Student: Which surface of the target does this minibinder cover? The target is a TF-B3 domain-containing protein from Gossypium.

Target sequence: MQLFVKVLTPIEVERRLILPRESLPALPRFEGSHEHGIMLQVKDDAGNLRKFRCKKRYGGGDKLVIETDWIQFVNSKKLRPDDVVAFYKDDDRVSGTLYRIEVKRRNYKLGL

Starting binder: MSIAAFLKFLRYMLEDALSEVAQEIFRRFIKGGSSSEEERERLRRKYYFARYLLKIIEELEKLA

Tutor: Its two helices cover a hydrophobic patch around target V5, V7, V84, L110 and L112, and extend past I11 to a basic region containing R15, R16, R57 and K63. All structures and binding outcomes here are computed predictions, not measurements.

Student: Can the E15N, F26V, R44G variant out-bind the starting design?

Tutor: No, it is predicted to fall far short. Originally, binder E15 pairs with target R15 and R16, F26 rests on the hydrophobic patch, and R44 hydrogen-bonds to the target L110 backbone. The variant has no reliable placement. Lost charge pairing and a smaller hydrophobic side chain may both contribute.

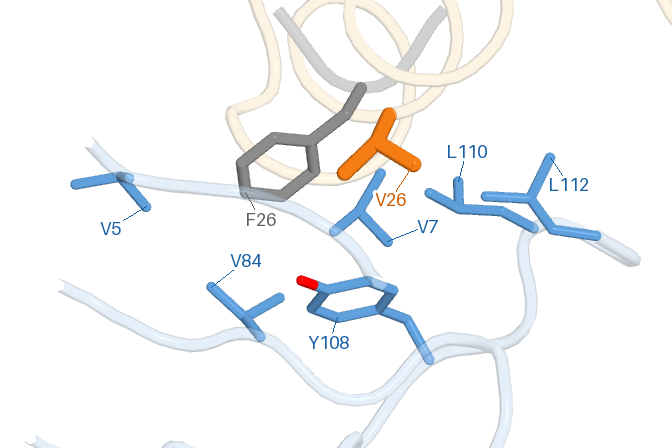
F26V overlaid on the earlier pose near target V5, V7, V84 and L110, with the old side chain gray, the new one orange and target residues blue. Dashes in these pictures mark polar contacts in a single prediction; the description keeps to bonds found in a majority of the models.

Student: Do S19F, Q23M and R51L make a better or a worse binder?

Tutor: A far worse one, by prediction, with no dependable pose. Binder S19 normally hydrogen-bonds to target K6, and Q23 to the target V7 backbone, while R51 only grazes the surface. The nonpolar replacements cannot supply those bonds, which may explain the loss.

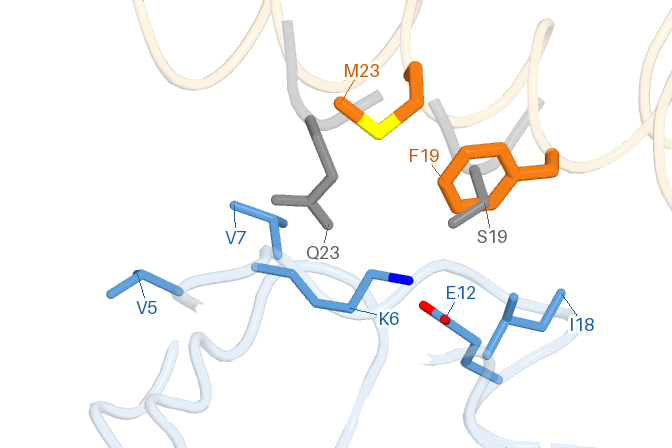
S19F and Q23M near target V5, K6, V7 and I18.

Student: I'm thinking about Q23N, R44Y and Y47F. Worth it?

Tutor: Probably not; binding is predicted to fall sharply. In the starting binder, Q23 and R44 bond to the target backbone and Y47 leans on target L112. The variant cannot be placed with confidence, so the responsible substitution is unclear.

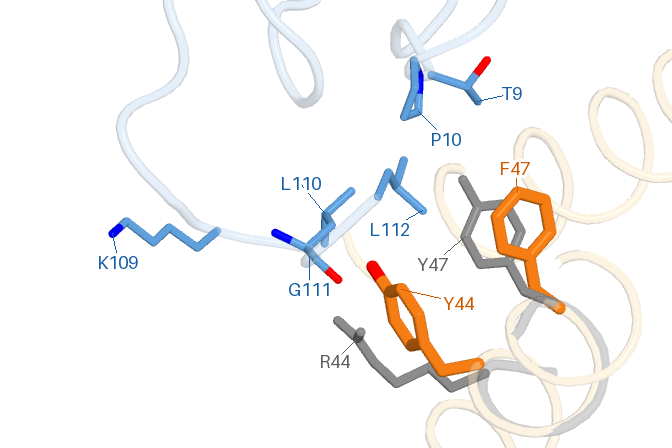
Y47F and R44Y overlaid on the earlier pose near target T9, L110 and L112.

Student: In which direction do Y12L and E20W push binding?

Tutor: Steeply downward in the prediction, leaving the pose uncertain. Binder Y12 originally lies against target R57, G59 and G60, and E20 forms a salt bridge with target K63. Leucine lacks the flat ring and tryptophan the charge; either could matter.

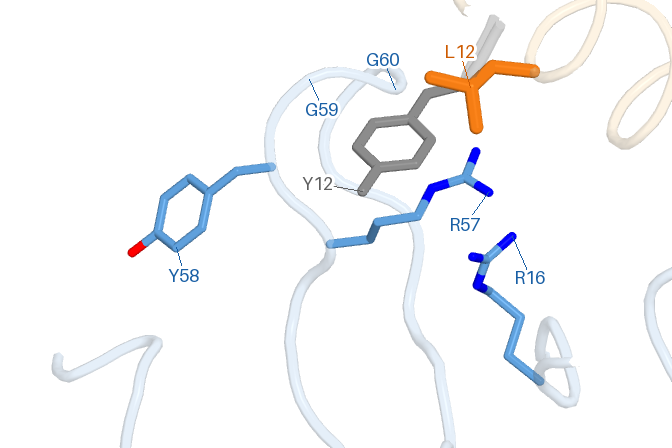
Y12L near target R57, G59 and G60.

Student: How would you characterise the impact of R11N, E15D and Q23S on the bound state?

Tutor: It is predicted to be destabilised, and the pose shifts. Binder N11 replaces charge repulsion with a hydrogen bond to target R16, and D15 pairs with target R16 and R57 instead of R15 and R16. But S23 loses glutamine's hold on the target strand, perhaps because serine is too short.

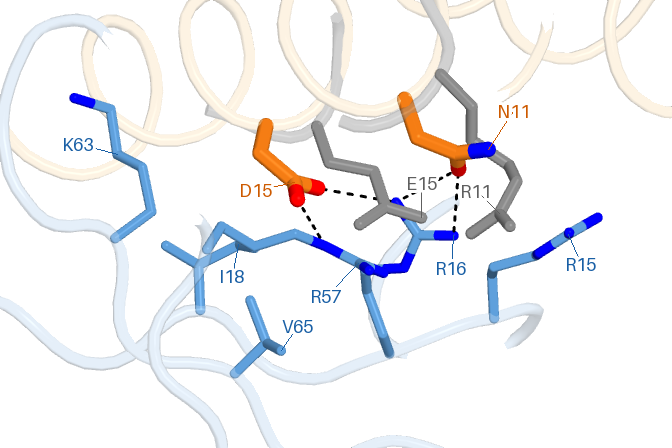
E15D and R11N near target R15, R16 and R57, with the old binder overlaid on the new pose.

Student: Summarise the binding consequence of Q23A with E58D.

Tutor: Greatly reduced binding is predicted, without a trustworthy pose. Alanine cannot make binder Q23's side-chain bond to target V7, and shortening binder E58 might strain its salt bridge with target R15.

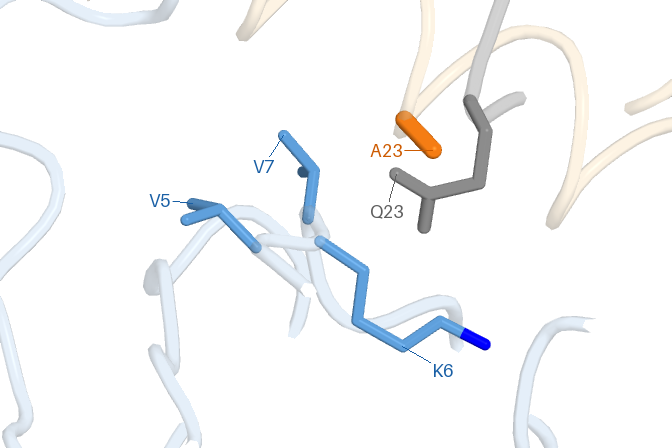
Q23A beside target V5, K6 and V7.

Student: Can the E20D, I25M variant out-bind the starting design?

Tutor: Yes, the prediction says it can, and it becomes the current lead. Binder D20 keeps the salt bridge with target K63, while M25 reaches target L112, where isoleucine had no lasting contact. Binder Q23 also gains a bond to the target V5 backbone. Methionine's longer, flexible chain plausibly helps, though neither substitution is tested alone.

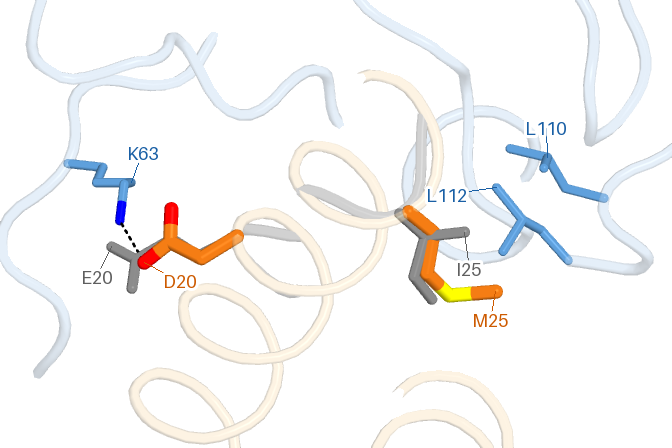
E20D and I25M with target K63, L110 and L112.

Student: Is the binder better or worse with D20E, F29D and E58K?

Tutor: Far worse, as modelled. Binder E20 still pairs with target K63, but D29 trades hydrophobic contact with target L110 for a hydrogen bond to Y108. Binder K58 loses the salt bridge to target R15, and its positive charge probably suits that basic region poorly.

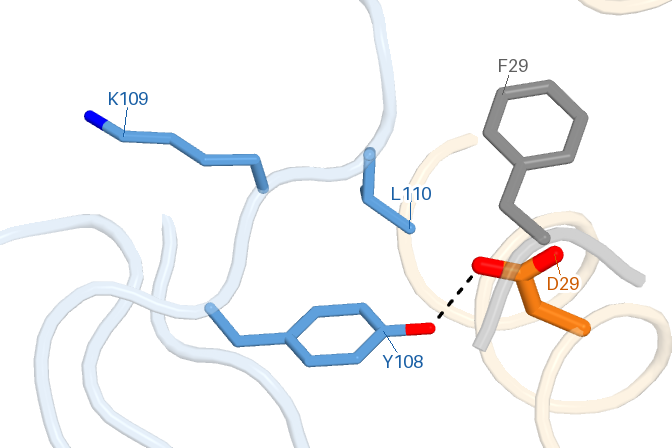
F29D near target Y108, K109 and L110.

Student: Would Y12D with E58D be worthwhile?

Tutor: Probably not; weaker binding is expected. Binder D12 replaces the ring's contact with salt bridges to target R16 and R57. However, binder E15 loses its pairing with target R57, and D58 lets go of target R15. The new bridges apparently do not cover those losses.

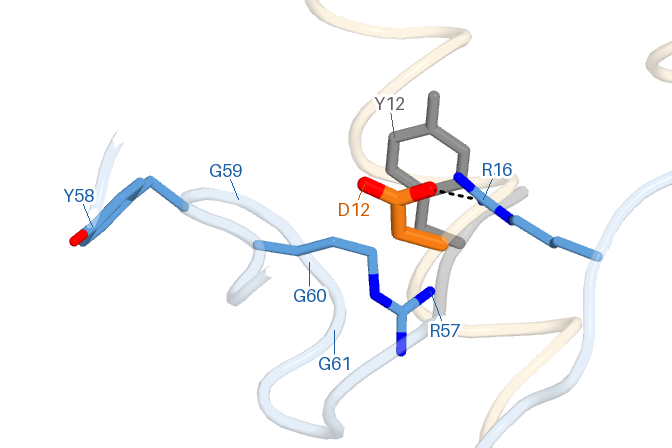
Y12D near target R16, R57 and G60.

Student: Which way do F9R, M25I and F26Y move binding?

Tutor: Far downward, according to the prediction. Binder R9 sits against target G59 instead of G60, and I25 only skims target L112. Binder Y26 keeps target V5 and V7 but loses V84 and L110, suggesting that its hydroxyl fits this greasy patch badly.

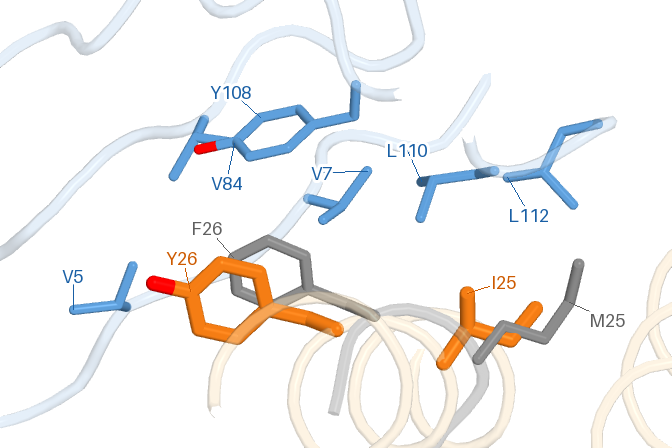
F26Y and M25I near target V5, V7, V84, L110 and L112.

Student: What do Y12L and F26I do to the bound state?

Tutor: They are predicted to destabilise it severely, and no convincing pose emerges. The binder gives up the rings that meet the target's R57 loop and hydrophobic patch. Smaller, branched side chains may fit less well, but this round cannot separate their effects.

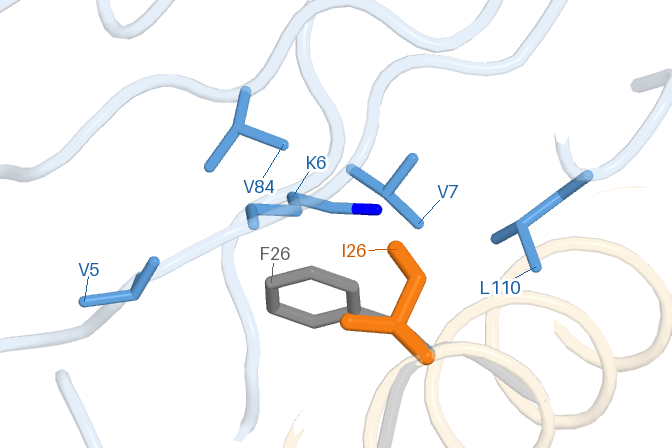
F26I overlaid on the earlier pose near target V5, V7, V84 and L110.

Student: What is the binding consequence of F9R, F29M and Y48H?

Tutor: Predicted binding is essentially unaltered, so the current lead stays. Binder R9 keeps contact with target G60 and bonds to the G59 backbone. Binder M29 retains target L110 and adds Y108, while H48 loses tyrosine's bond to target G111. Gains and losses may cancel.

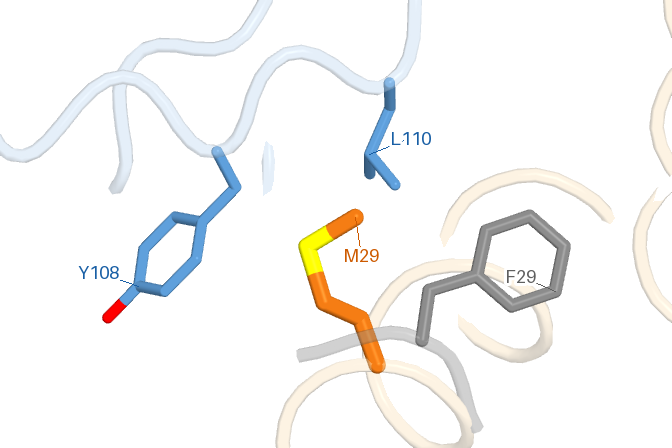
F29M beside target Y108 and L110.

Student: Can the L18I, Y47F variant out-bind the current lead?

Tutor: No, it ties in the prediction and is not kept. Binder I18 settles against target I11, which leucine only brushed, and F47 adds target T9 while keeping L112. The extra contact brings no evident benefit.

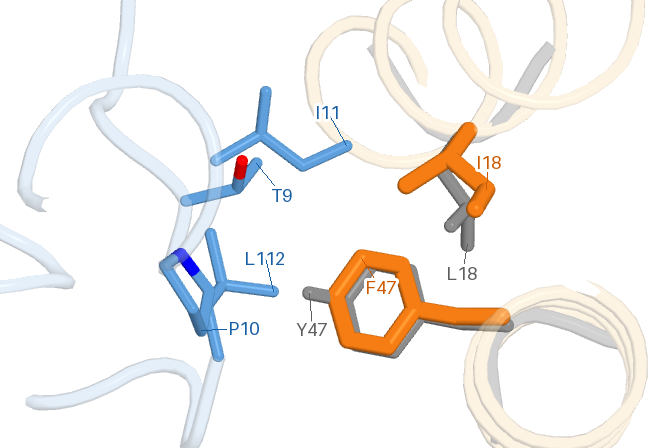
Y47F and L18I near target T9, I11 and L112.

Student: Do D16N, L18I and R51M give a better or a worse binder?

Tutor: A better binder is predicted, and it becomes the current lead. Binder N16 swaps a salt bridge with target R57 for a hydrogen bond, and bonds to the backbone of target G60 instead of D62. Binder I18 meets target I11, and M51 touches target P10 as arginine did. Since L18I was part of a tie, the other substitutions may matter more, but neither is isolated.

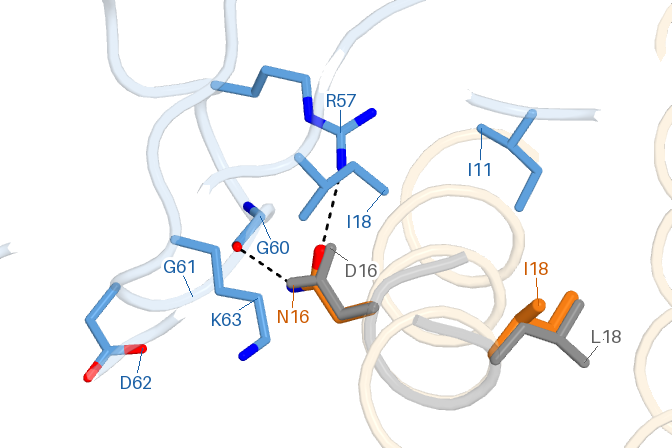
D16N and L18I near target I11, R57, G60 and K63.

Student: How about Q23K with E58Y? Worth it?

Tutor: Probably not; a large drop in binding is predicted, with no settled pose. Binder Q23 had bonded to the target V5 and V7 backbone, and E58 had paired with target R15. Lysine cannot both donate and accept hydrogen bonds as an amide does, and tyrosine lacks the negative charge, so both sites may suffer.

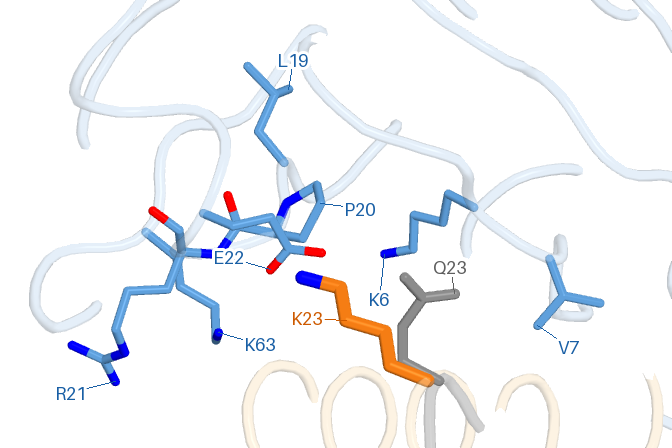
Q23K overlaid on the earlier pose near target K6 and V7.

Student: Where do Y12D, Y47F and E58D push binding?

Tutor: Nowhere; predicted binding stays about level, and the current lead stands. Binder D12 forms a salt bridge with target R57 in place of the ring's broader loop contact, F47 adds target T9, and D58 holds target R15. That retained bridge may be one reason Y12D and E58D fare better here than earlier.

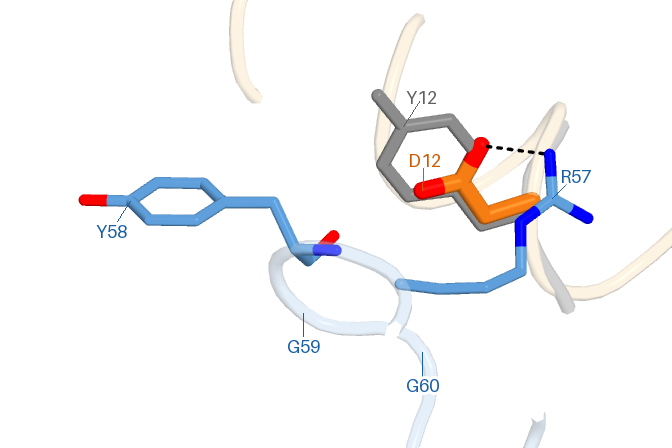
Y12D beside target R57, Y58, G59 and G60.

Student: How do R40E and E58D affect the bound state?

Tutor: It is about as stable in the prediction, so neither is adopted. Binder position 40 makes no lasting target contact with either charge, and D58 preserves the pairing with target R15.

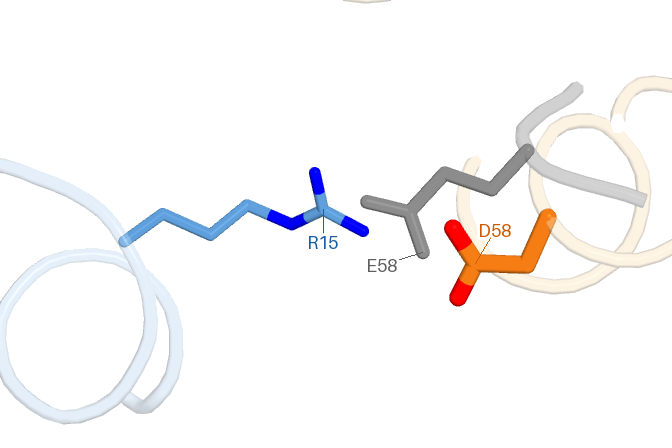
E58D beside target R15.

Student: Sum up what Y12D, F29I and Y47F mean for binding.

Tutor: Comparable binding is expected, and the current lead remains. Binder D12 again pairs with target R57, I29 keeps target L110 and adds Y108, and F47 adds target T9. Binder N16 loses its bond to target G60, possibly offsetting those gains.

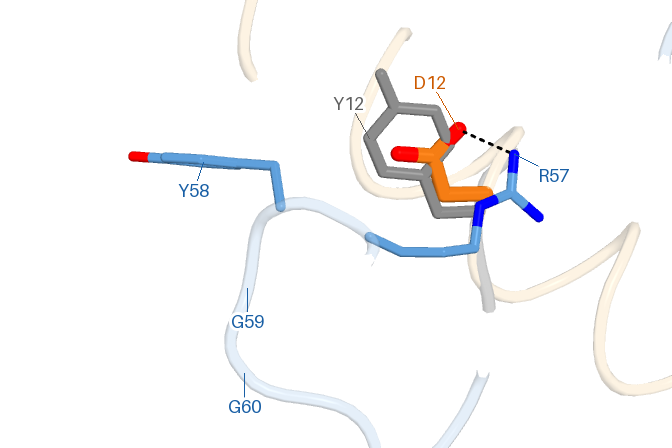
Y12D with target R57, Y58, G59 and G60.

Student: Can the Q23N, G32T, E37P variant out-bind the current lead?

Tutor: No, a tie is predicted. Binder N23 loses the bond to target V5 but keeps the V7 bond and K6 contact, while binder positions 32 and 37 stay off the interface. The shorter amide can evidently serve here, so the earlier loss involving Q23N may reflect its companions or the different background.

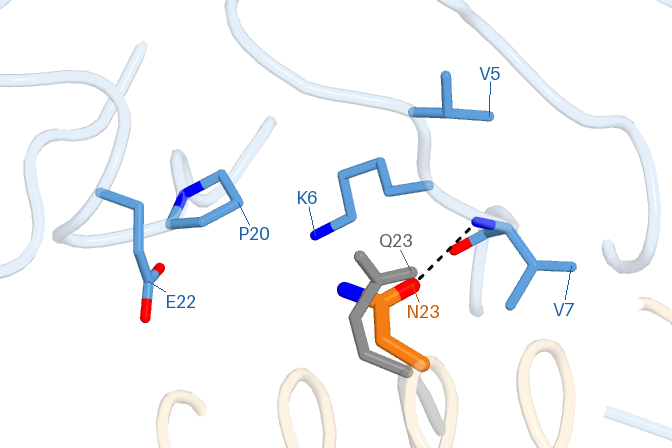
Q23N near target V5, K6 and V7.

Student: Which design comes out best overall?

Tutor: The one carrying D16N, L18I, E20D, I25M and R51M. It is predicted to bind better than the start, with a confidently modelled interface.

Final binder: MSIAAFLKFLRYMLENAISDVAQEMFRRFIKGGSSSEEERERLRRKYYFAMYLLKIIEELEKLA

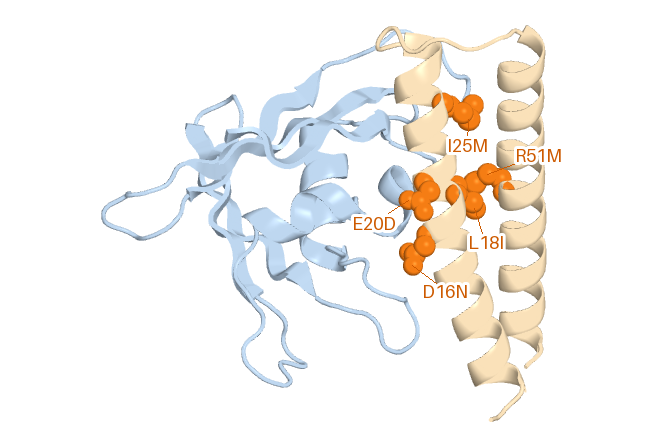
The final complex, with the target pale blue, the binder pale orange and side chains that differ from the start as orange spheres.

Student: So what does this target want from a binder?

Tutor: On the hydrophobic patch, the predictions favor phenylalanine at binder position 26, supported by methionine at 25 and a nonpolar residue at 29, where phenylalanine, methionine and isoleucine all serve. At binder position 23 they favor an amide that can hydrogen-bond to the target strand's backbone.

Across the basic region, they favor acids at binder positions 15, 20 and 58, facing target R16 and R57, K63, and R15 respectively. Neutral asparagine suits binder position 16, while I18 and M51 offer nonpolar contact to target I11 and P10. Binder position 12 takes tyrosine or, in some backgrounds, aspartate.

The predictions argue against replacing binder F26, removing the amide at 23 or the acid at 58, and putting leucine at 12. Every round combines substitutions, so these preferences are inferences from recurring patterns.